# Reshaping a minibinder for a bacterial fumarate lyase domain

The target was a bacterial protein containing a fumarate lyase N-terminal domain. The site spanned two helical stretches and nearby loops, mixing hydrophobic side chains with charged ones.

Target sequence: MISRYTLPRMGKIWKEDEKLRLWLKIEILVCQAWAELGEIPQEAVKKIERNAAFDINRIKKIEEKVKHDLIAFLTSVTEHLGSEARYIHLGLTSSDVVDTALALQMKMAGEIIIQDLEKLTKVLEKKAREHQGTLMMGRTHGVHAEPISLGLKFGNPLQETEN

The starting minibinder, 74 residues long: MRRTRRRRRIRAAFSRLRLTALLFLADGDDDDVSVALALAFVEADSDSDLSPEDKKQMKKWVQVFLKVVRKLQQ

Co-folded model of the target and the binder:
């Protein structure tokens, strides 16, 4: 159950179209920041915001020729634009876009892992409380028949009280 | 076009300023903007080839990256 909920959310982060959406988001944000500083005309940024897009199939075809994933992506984006395309990627390196998107993906993946660990902790705490009566009965009645194999395996990993 | 060439020259002078590094610095602390600006100023002041106009353009470039990082963290 937990793994099913984790796999879809985690898998989405690493899908190609989600990566390319992050690349596009970074490129647009850079253009917006330049416009706020007066380096790109606001009307050009408005056109970029409205029309910038990419086509995954077009990117794949371009990449076969140019052998460079970001250049293929930028080519697809600029094919959706007019003269404002000259402002795309202004002042950036390919690494600025690719590495930043990867860092965001790793941050999002880490948040999912932390959330799932918190859920697992709650399940283990509930299981430990549910078995608390059984363990106490085992110490006095029945489980003593195999105390070494049970007692040496673990302290309960989620029991922080001194037991 | 001339602005594009100047931005490339300034970016080359700051080859170690990375948007990714600013993203990590901005994640936790209100000092992150000050640290990023201090690093950019140190790099700019140590480059005797940069004119006052180039240093002004560099400050804009640092501001661009910090604006982008803050938006990405929302």

All structures and effects described here are a model's predictions, unverified by experiment. Each mutant was made from the best design so far, called the parent, and compared with it. Replacements were always in the binder, whose first and third helices faced the target.

## Mutant 1: position 68

Phenylalanine went in place of Val68, which rested against target Leu29 and Val30 from the third helix. The mutant ranked worse. It could not be placed confidently on the target, perhaps because the ring was too bulky for valine's space.

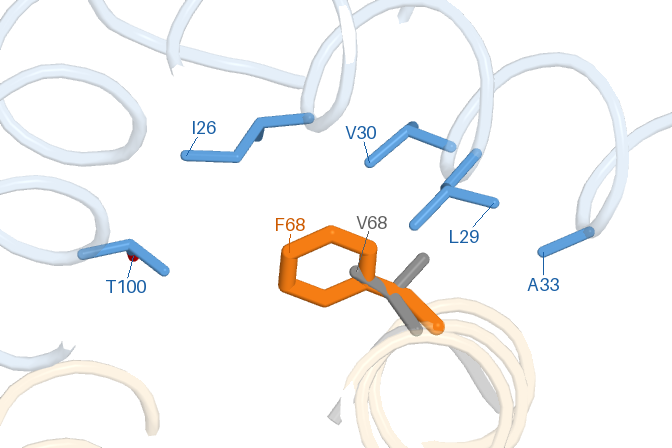
Phenylalanine (new, orange) in place of Val68 (old, gray), with target Leu29, Val30 and Ala33 (blue). Dashes in these pictures mark polar contacts in a single prediction; a bond that most other predictions lack is treated as absent in the text.

## Mutant 2: positions 7, 18, 24 and 27

The first helix received glutamine in place of Arg7, histidine in place of Arg18, glutamate in place of Phe24 and threonine in place of Asp27. Only Arg18 had a steady contact, a salt bridge to target Asp99. Predicted affinity was essentially unchanged. His18 met target Asp96 and hydrogen-bonded to Thr100, possibly offsetting the lost bridge.

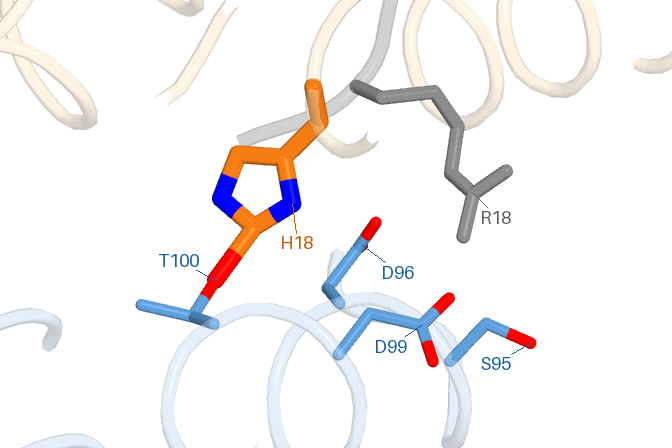
Histidine in place of Arg18, with target Asp96, Asp99 and Thr100.

## Mutant 3: positions 18, 64 and 72

This mutant had isoleucine in place of both Arg18 and Leu72, and leucine in place of Val64. On the target, Arg18 had paired with Asp99, Val64 had touched Ala33 and Trp34, and Leu72 had reached Lys25, Ile26, Leu29 and Leu104. The result was a predicted loss. The salt bridge disappeared and Ile72 kept only target Leu29 and Leu104, suggesting that shape mattered alongside hydrophobicity.

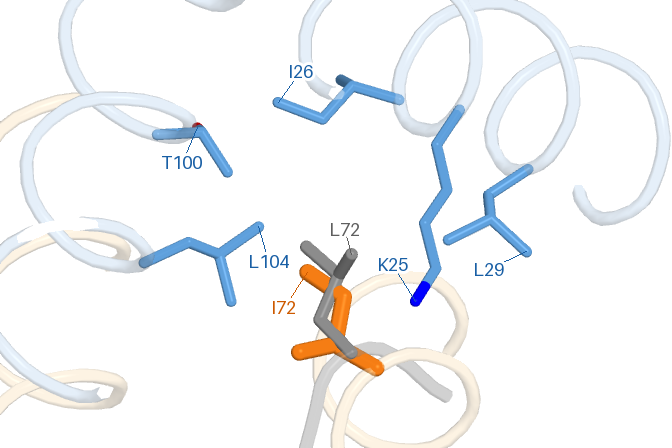
Isoleucine in place of Leu72, with target Lys25, Ile26, Leu29 and Leu104.

## Mutant 4: positions 18, 19 and 65

Glutamine went in place of Arg18, histidine in place of Leu19 and tyrosine in place of Phe65. The originals had contacted target Asp99, Thr100 and Leu92, respectively. The ranking held steady. Only glancing contacts remained at these positions, so the old ones probably contributed little.

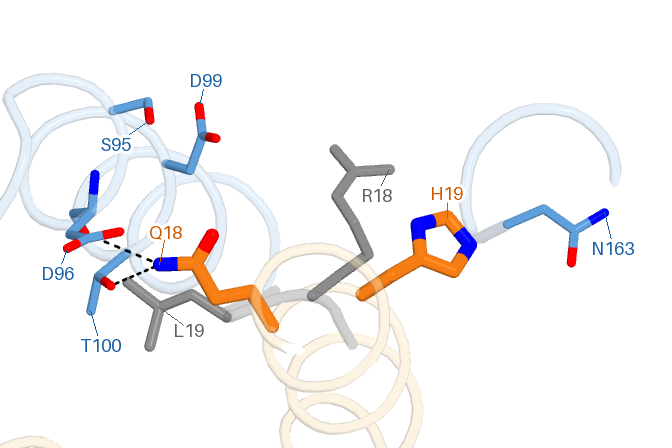
Glutamine and histidine in place of Arg18 and Leu19 near target Asp96, Asp99 and Thr100, with the old binder overlaid on the new pose.

## Mutant 5: position 60

Arginine stood in place of Lys60, the third helix's salt-bridge partner for target Glu39. The predicted effect was neutral. Arginine kept the bridge and also touched target Leu37, so either positive side chain seemed to serve.

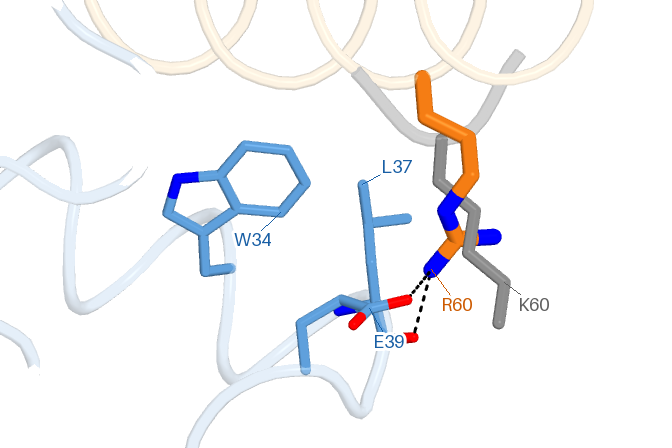
Arginine in place of Lys60, with target Trp34, Leu37 and Glu39.

## Mutant 6: positions 19, 20 and 65

The replacements were alanine in place of Leu19, lysine in place of Thr20 and glutamine in place of Phe65. Leu19 had leaned on target Thr100 and Phe65 on target Leu92, while Thr20 only grazed the surface. Predicted affinity decreased. Those contacts faded, and binder Leu72 lost target Leu104. Since mutant 4 tolerated similar losses at 19 and 65, the cause may have been a wider packing change.

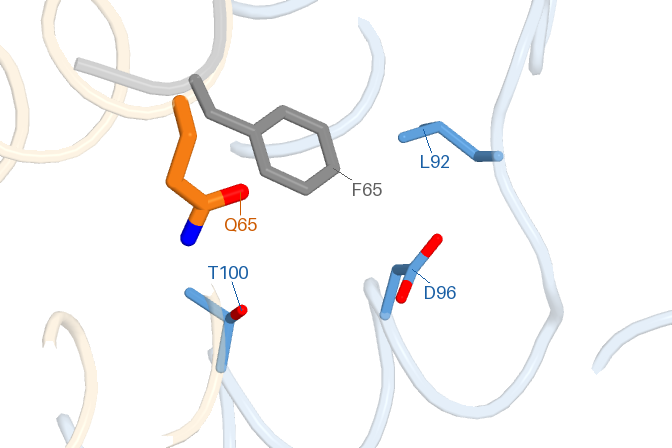
Glutamine in place of Phe65, with target Leu92, Asp96 and Thr100.

## Mutant 7: positions 7, 65, 67 and 72

Phenylalanine went in place of Arg7, tyrosine in place of Phe65, arginine in place of Lys67 and asparagine in place of Leu72. Arg7 had no steady partner, Phe65 touched target Leu92, Lys67 bridged to target Glu36, and Leu72 covered the patch around target Leu29. The predicted loss was large, and no reliable pose emerged. Polar asparagine on a greasy patch was a plausible contributor.

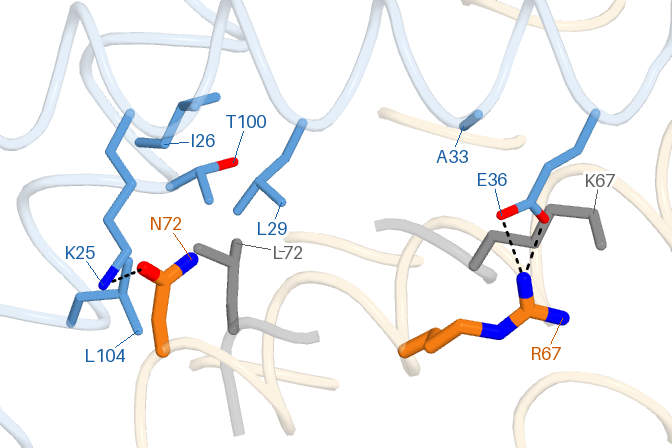
Asparagine and arginine in place of Leu72 and Lys67, with target Leu29, Glu36 and Leu104.

## Mutant 8: positions 18, 19, 67 and 68

This mutant carried glutamine in place of Arg18, phenylalanine in place of Leu19, threonine in place of Lys67 and proline in place of Val68. Their target partners had included Asp99, Thr100, Glu36 and Val30, respectively. It ranked far worse, and its placement was uncertain. Proline cannot donate a backbone hydrogen bond and may have distorted the third helix.

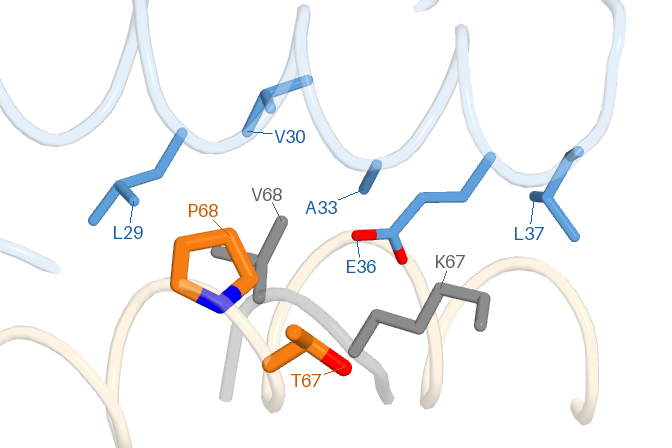
Proline and threonine in place of Val68 and Lys67, with target Leu29, Val30 and Glu36.

## Mutant 9: positions 19, 27, 57 and 72

Glycine went in place of Leu19, asparagine in place of Asp27, glutamate in place of Gln57 and alanine in place of Leu72. Only the leucines had made substantial contacts, with target Thr100 and the Leu29 patch. The predicted effect was negative. No convincing complex formed, perhaps because trimming both leucines removed hydrophobic surface.

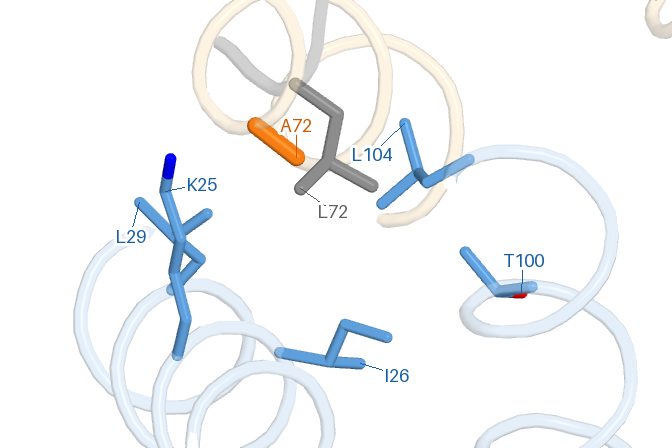
Alanine in place of Leu72, with target Ile26, Leu29 and Leu104.

## Mutant 10: position 18

Glutamine in place of Arg18, the partner of target Asp99, now appeared alone. Predicted affinity stayed about level. Gln18 made no lasting contact, implying that this salt bridge was dispensable.

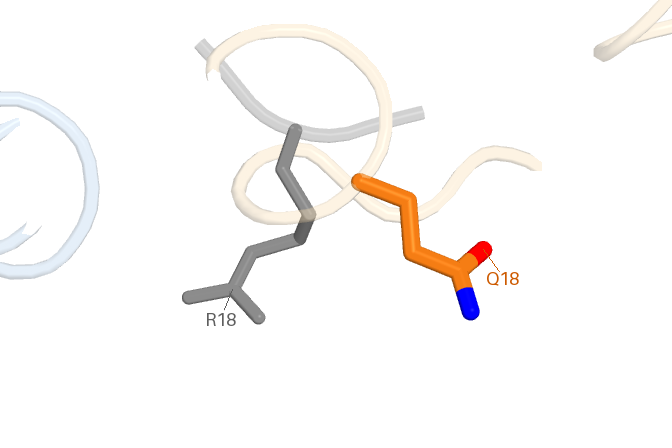
Glutamine in place of Arg18, with the old binder overlaid on the new pose and no target residue close enough to show.

## Mutant 11: positions 14, 15, 22 and 67

Histidine went in place of Phe14, alanine in place of Ser15, asparagine in place of Leu22 and isoleucine in place of Lys67. Only Lys67 had engaged the target, at Ala33 and Glu36. This brought a predicted gain, and the mutant became the parent.

His14 hydrogen-bonded to target Asp96, and Asn22 to target Thr100. Ile67 lay across target Ala33, Glu36 and Leu37, while binder Lys71 took over the Glu36 salt bridge. Both polar pairing and hydrophobic packing may have helped, though no replacement was tested alone.

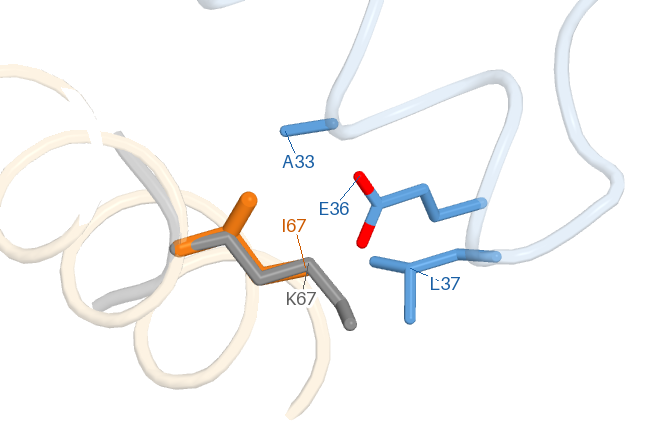
Isoleucine in place of Lys67, with target Ala33, Glu36 and Leu37.

## Mutant 12: position 71

Tryptophan stood in place of Lys71, which had touched target Leu29 and Gln32 and bridged to Glu36. Predicted affinity was lower. The ring touched all three plus target Ala33, but the extra packing apparently could not make up for the missing charge.

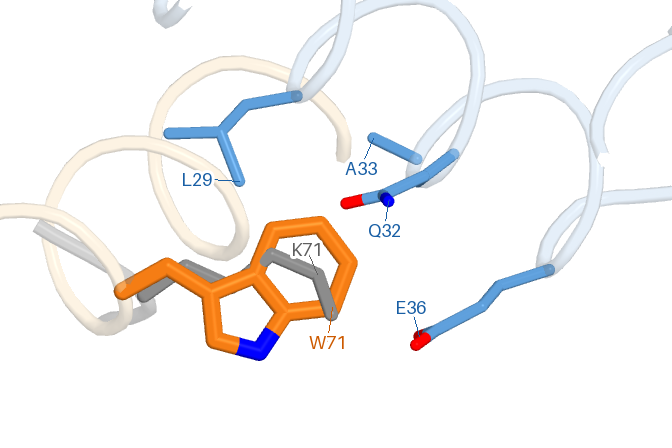
Tryptophan in place of Lys71, with target Leu29, Gln32, Ala33 and Glu36.

## Mutant 13: positions 11, 18 and 65

The replacements were glutamine in place of Arg11, methionine in place of Arg18 and leucine in place of Phe65. In this parent, Arg18 bridged to target Asp96 and Asp99, Phe65 brushed Asp96, and Arg11 had no steady partner. The mutant ranked better and became the parent.

Met18 rested on target Asp96, while Gln11 and Leu65 made no lasting contact. Elsewhere, binder Ala26 reached target Ala103 and Met106, and binder Asp30 paired with target Lys107, although binder Trp61 lost a hydrogen bond. The first helix may have settled more favorably, but the contacts singled out no replacement.

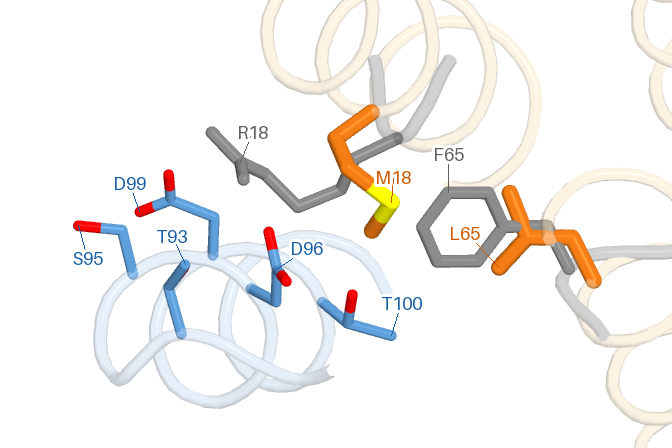
Methionine and leucine in place of Arg18 and Phe65, with target Asp96, Asp99 and Thr100.

## Mutant 14: positions 30, 64 and 72

Isoleucine went in place of loop residue Asp30, alanine in place of Val64 and histidine in place of Leu72. Their target partners had been Lys107, the Ala33/Trp34 pair and the Leu29/Leu104 pair. Predicted affinity decreased sharply, and no dependable pose remained. Removing a salt bridge while disturbing two hydrophobic contacts was probably too much.

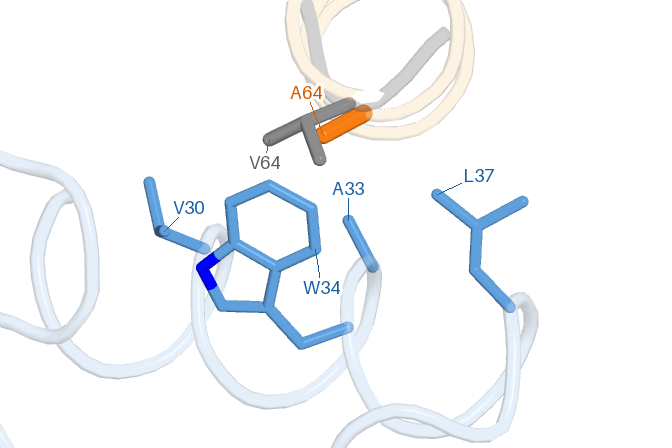
Alanine in place of Val64, with target Val30, Ala33, Trp34 and Leu37.

## Mutant 15: positions 22, 63, 64 and 68

This mutant had leucine in place of Asn22, tyrosine in place of Gln63, tryptophan in place of Val64 and phenylalanine in place of Val68. Asn22 had hydrogen-bonded to target Thr100, Gln63 had touched target Leu37, and the valines had covered target Leu29, Val30, Ala33 and Trp34. The predicted effect was strongly negative.

Trp64 and Phe68 reached more target residues, but the Thr100 hydrogen bond vanished and binder Leu25 and Ala26 lost target Ala103. The large rings may have propped the first helix away.

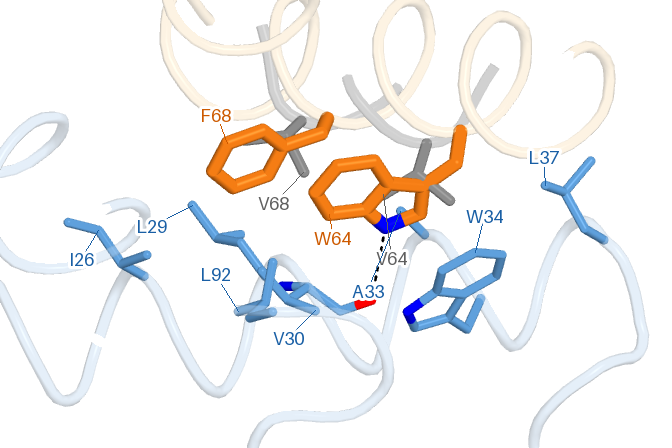
Tryptophan and phenylalanine in place of Val64 and Val68, with target Leu29, Val30, Ala33 and Trp34.

## Mutant 16: positions 25, 26, 60 and 71

Isoleucine went in place of Leu25, valine in place of Ala26, histidine in place of Lys60 and glycine in place of Lys71. The first two had sat around target Ala103, and the lysines had paired with target Glu39 and Glu36. A large predicted loss followed. Ile25 and Val26 still touched Ala103, but both lysine bridges were gone, a likely cost. Glycine may also have loosened the helix.

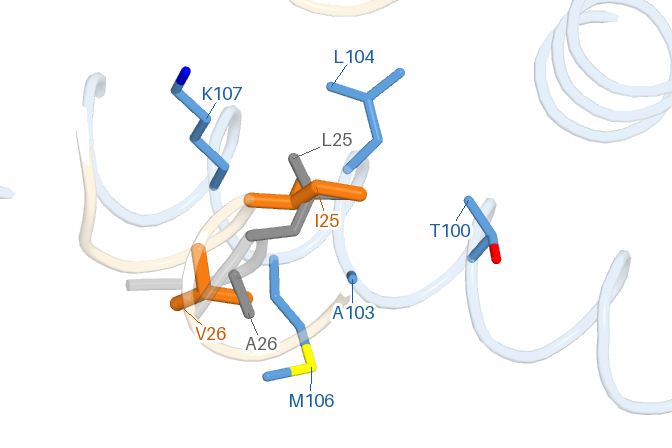
Isoleucine and valine in place of Leu25 and Ala26, with target Ala103, Leu104 and Met106.

## Mutant 17: position 71

Arginine stood in place of Lys71, which lay against target Leu29 and Gln32 and paired with Glu36. Predicted affinity increased, making this the parent. Arg71 kept the bridge and added a hydrogen bond to target Gln32. Its broad guanidinium group can serve two partners, which apparently outweighed contacts lost around target Ala103, Met106 and Lys107.

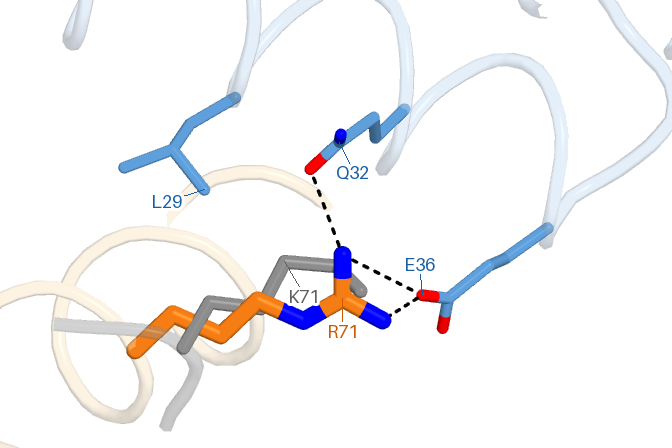
Arginine in place of Lys71, with target Leu29, Gln32 and Glu36.

## Mutant 18: positions 39, 57 and 66

Arginine went in place of both Leu39, in the second helix, and Gln57, with tyrosine in place of Leu66. None had a steady target contact. The mutant ranked about the same, probably because the new side chains also stayed out of the interface.

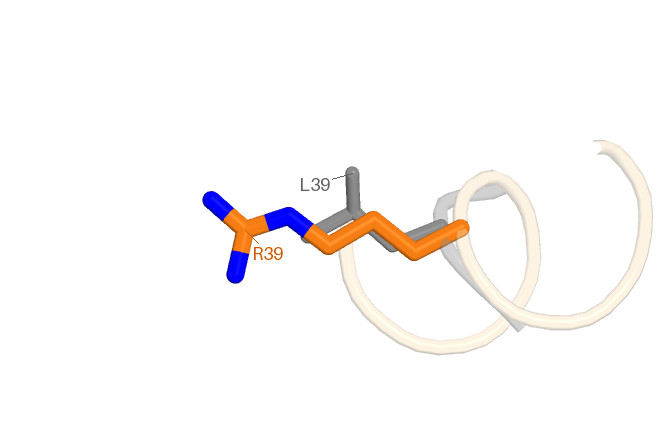
Arginine in place of Leu39, with no target residue close enough to show.

## Mutant 19: positions 26, 64, 68 and 72

The replacements were aspartate in place of Ala26, methionine in place of Val64, serine in place of Val68 and valine in place of Leu72. Ala26 had touched target Ala103, while the others lined the target helix from Lys25 to Trp34. Predicted affinity was far lower. The binder could not be docked with confidence, plausibly because its hydrophobic face had changed in both shape and polarity.

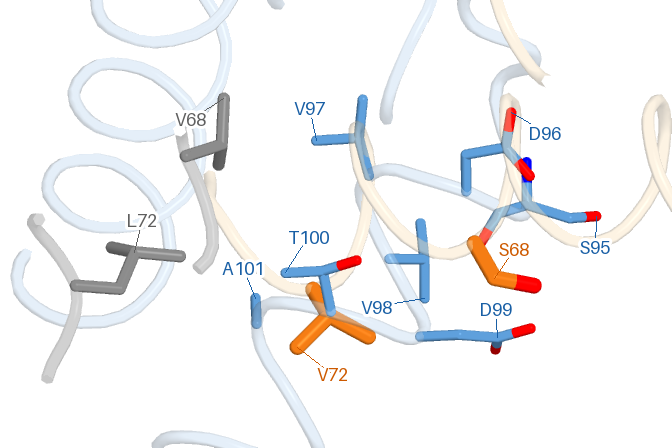
Valine and serine in place of Leu72 and Val68, overlaid on the parent's pose, with target Ser95 through Ala101.

## What the target wants from a binder

Mutant 17 was the best design and ranked far better than the start. It carried His14, Ala15, Asn22 and Ile67 from mutant 11, Gln11, Met18 and Leu65 from mutant 13, and its own Arg71.

Final sequence: MRRTRRRRRIQAAHARLMLTANLFLADGDDDDVSVALALAFVEADSDSDLSPEDKKQMKKWVQVLLIVVRRLQQ

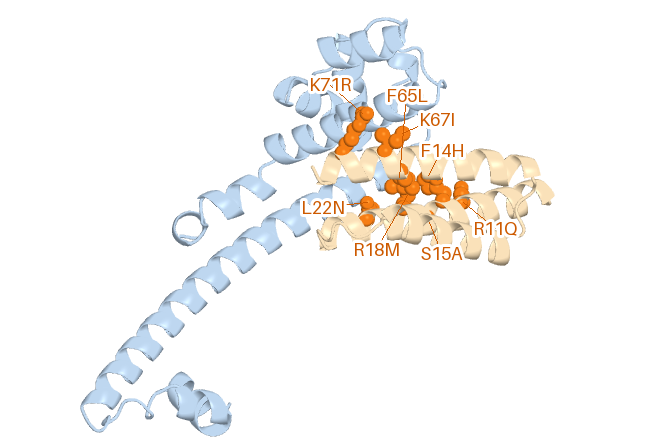
The final complex, with the target pale blue, the binder pale orange and side chains that differ from the start as orange spheres.

The predictions favored a closely fitted hydrophobic stripe on the binder's third helix. Trp61, Val64, Ile67, Val68 and Leu72 covered the target surface around Leu29, Val30, Ala33 and Trp34. Positive charges were favored at its edges: lysine or arginine at 60 for target Glu39, and preferably arginine at 71 for target Glu36 and Gln32.

On the first helix, the favored combination offered hydrogen bonds from His14 and Asn22 to target Asp96 and Thr100, with nonpolar Leu25 and Ala26 against target Leu104 and Ala103. Position 18 did not need a charge.

The predictions argued against removing the charge at 71 and against making the stripe bulkier, smaller or more polar. Every mutant that altered Val64, Val68 or Leu72 ranked worse, although only phenylalanine at 68 was tested alone.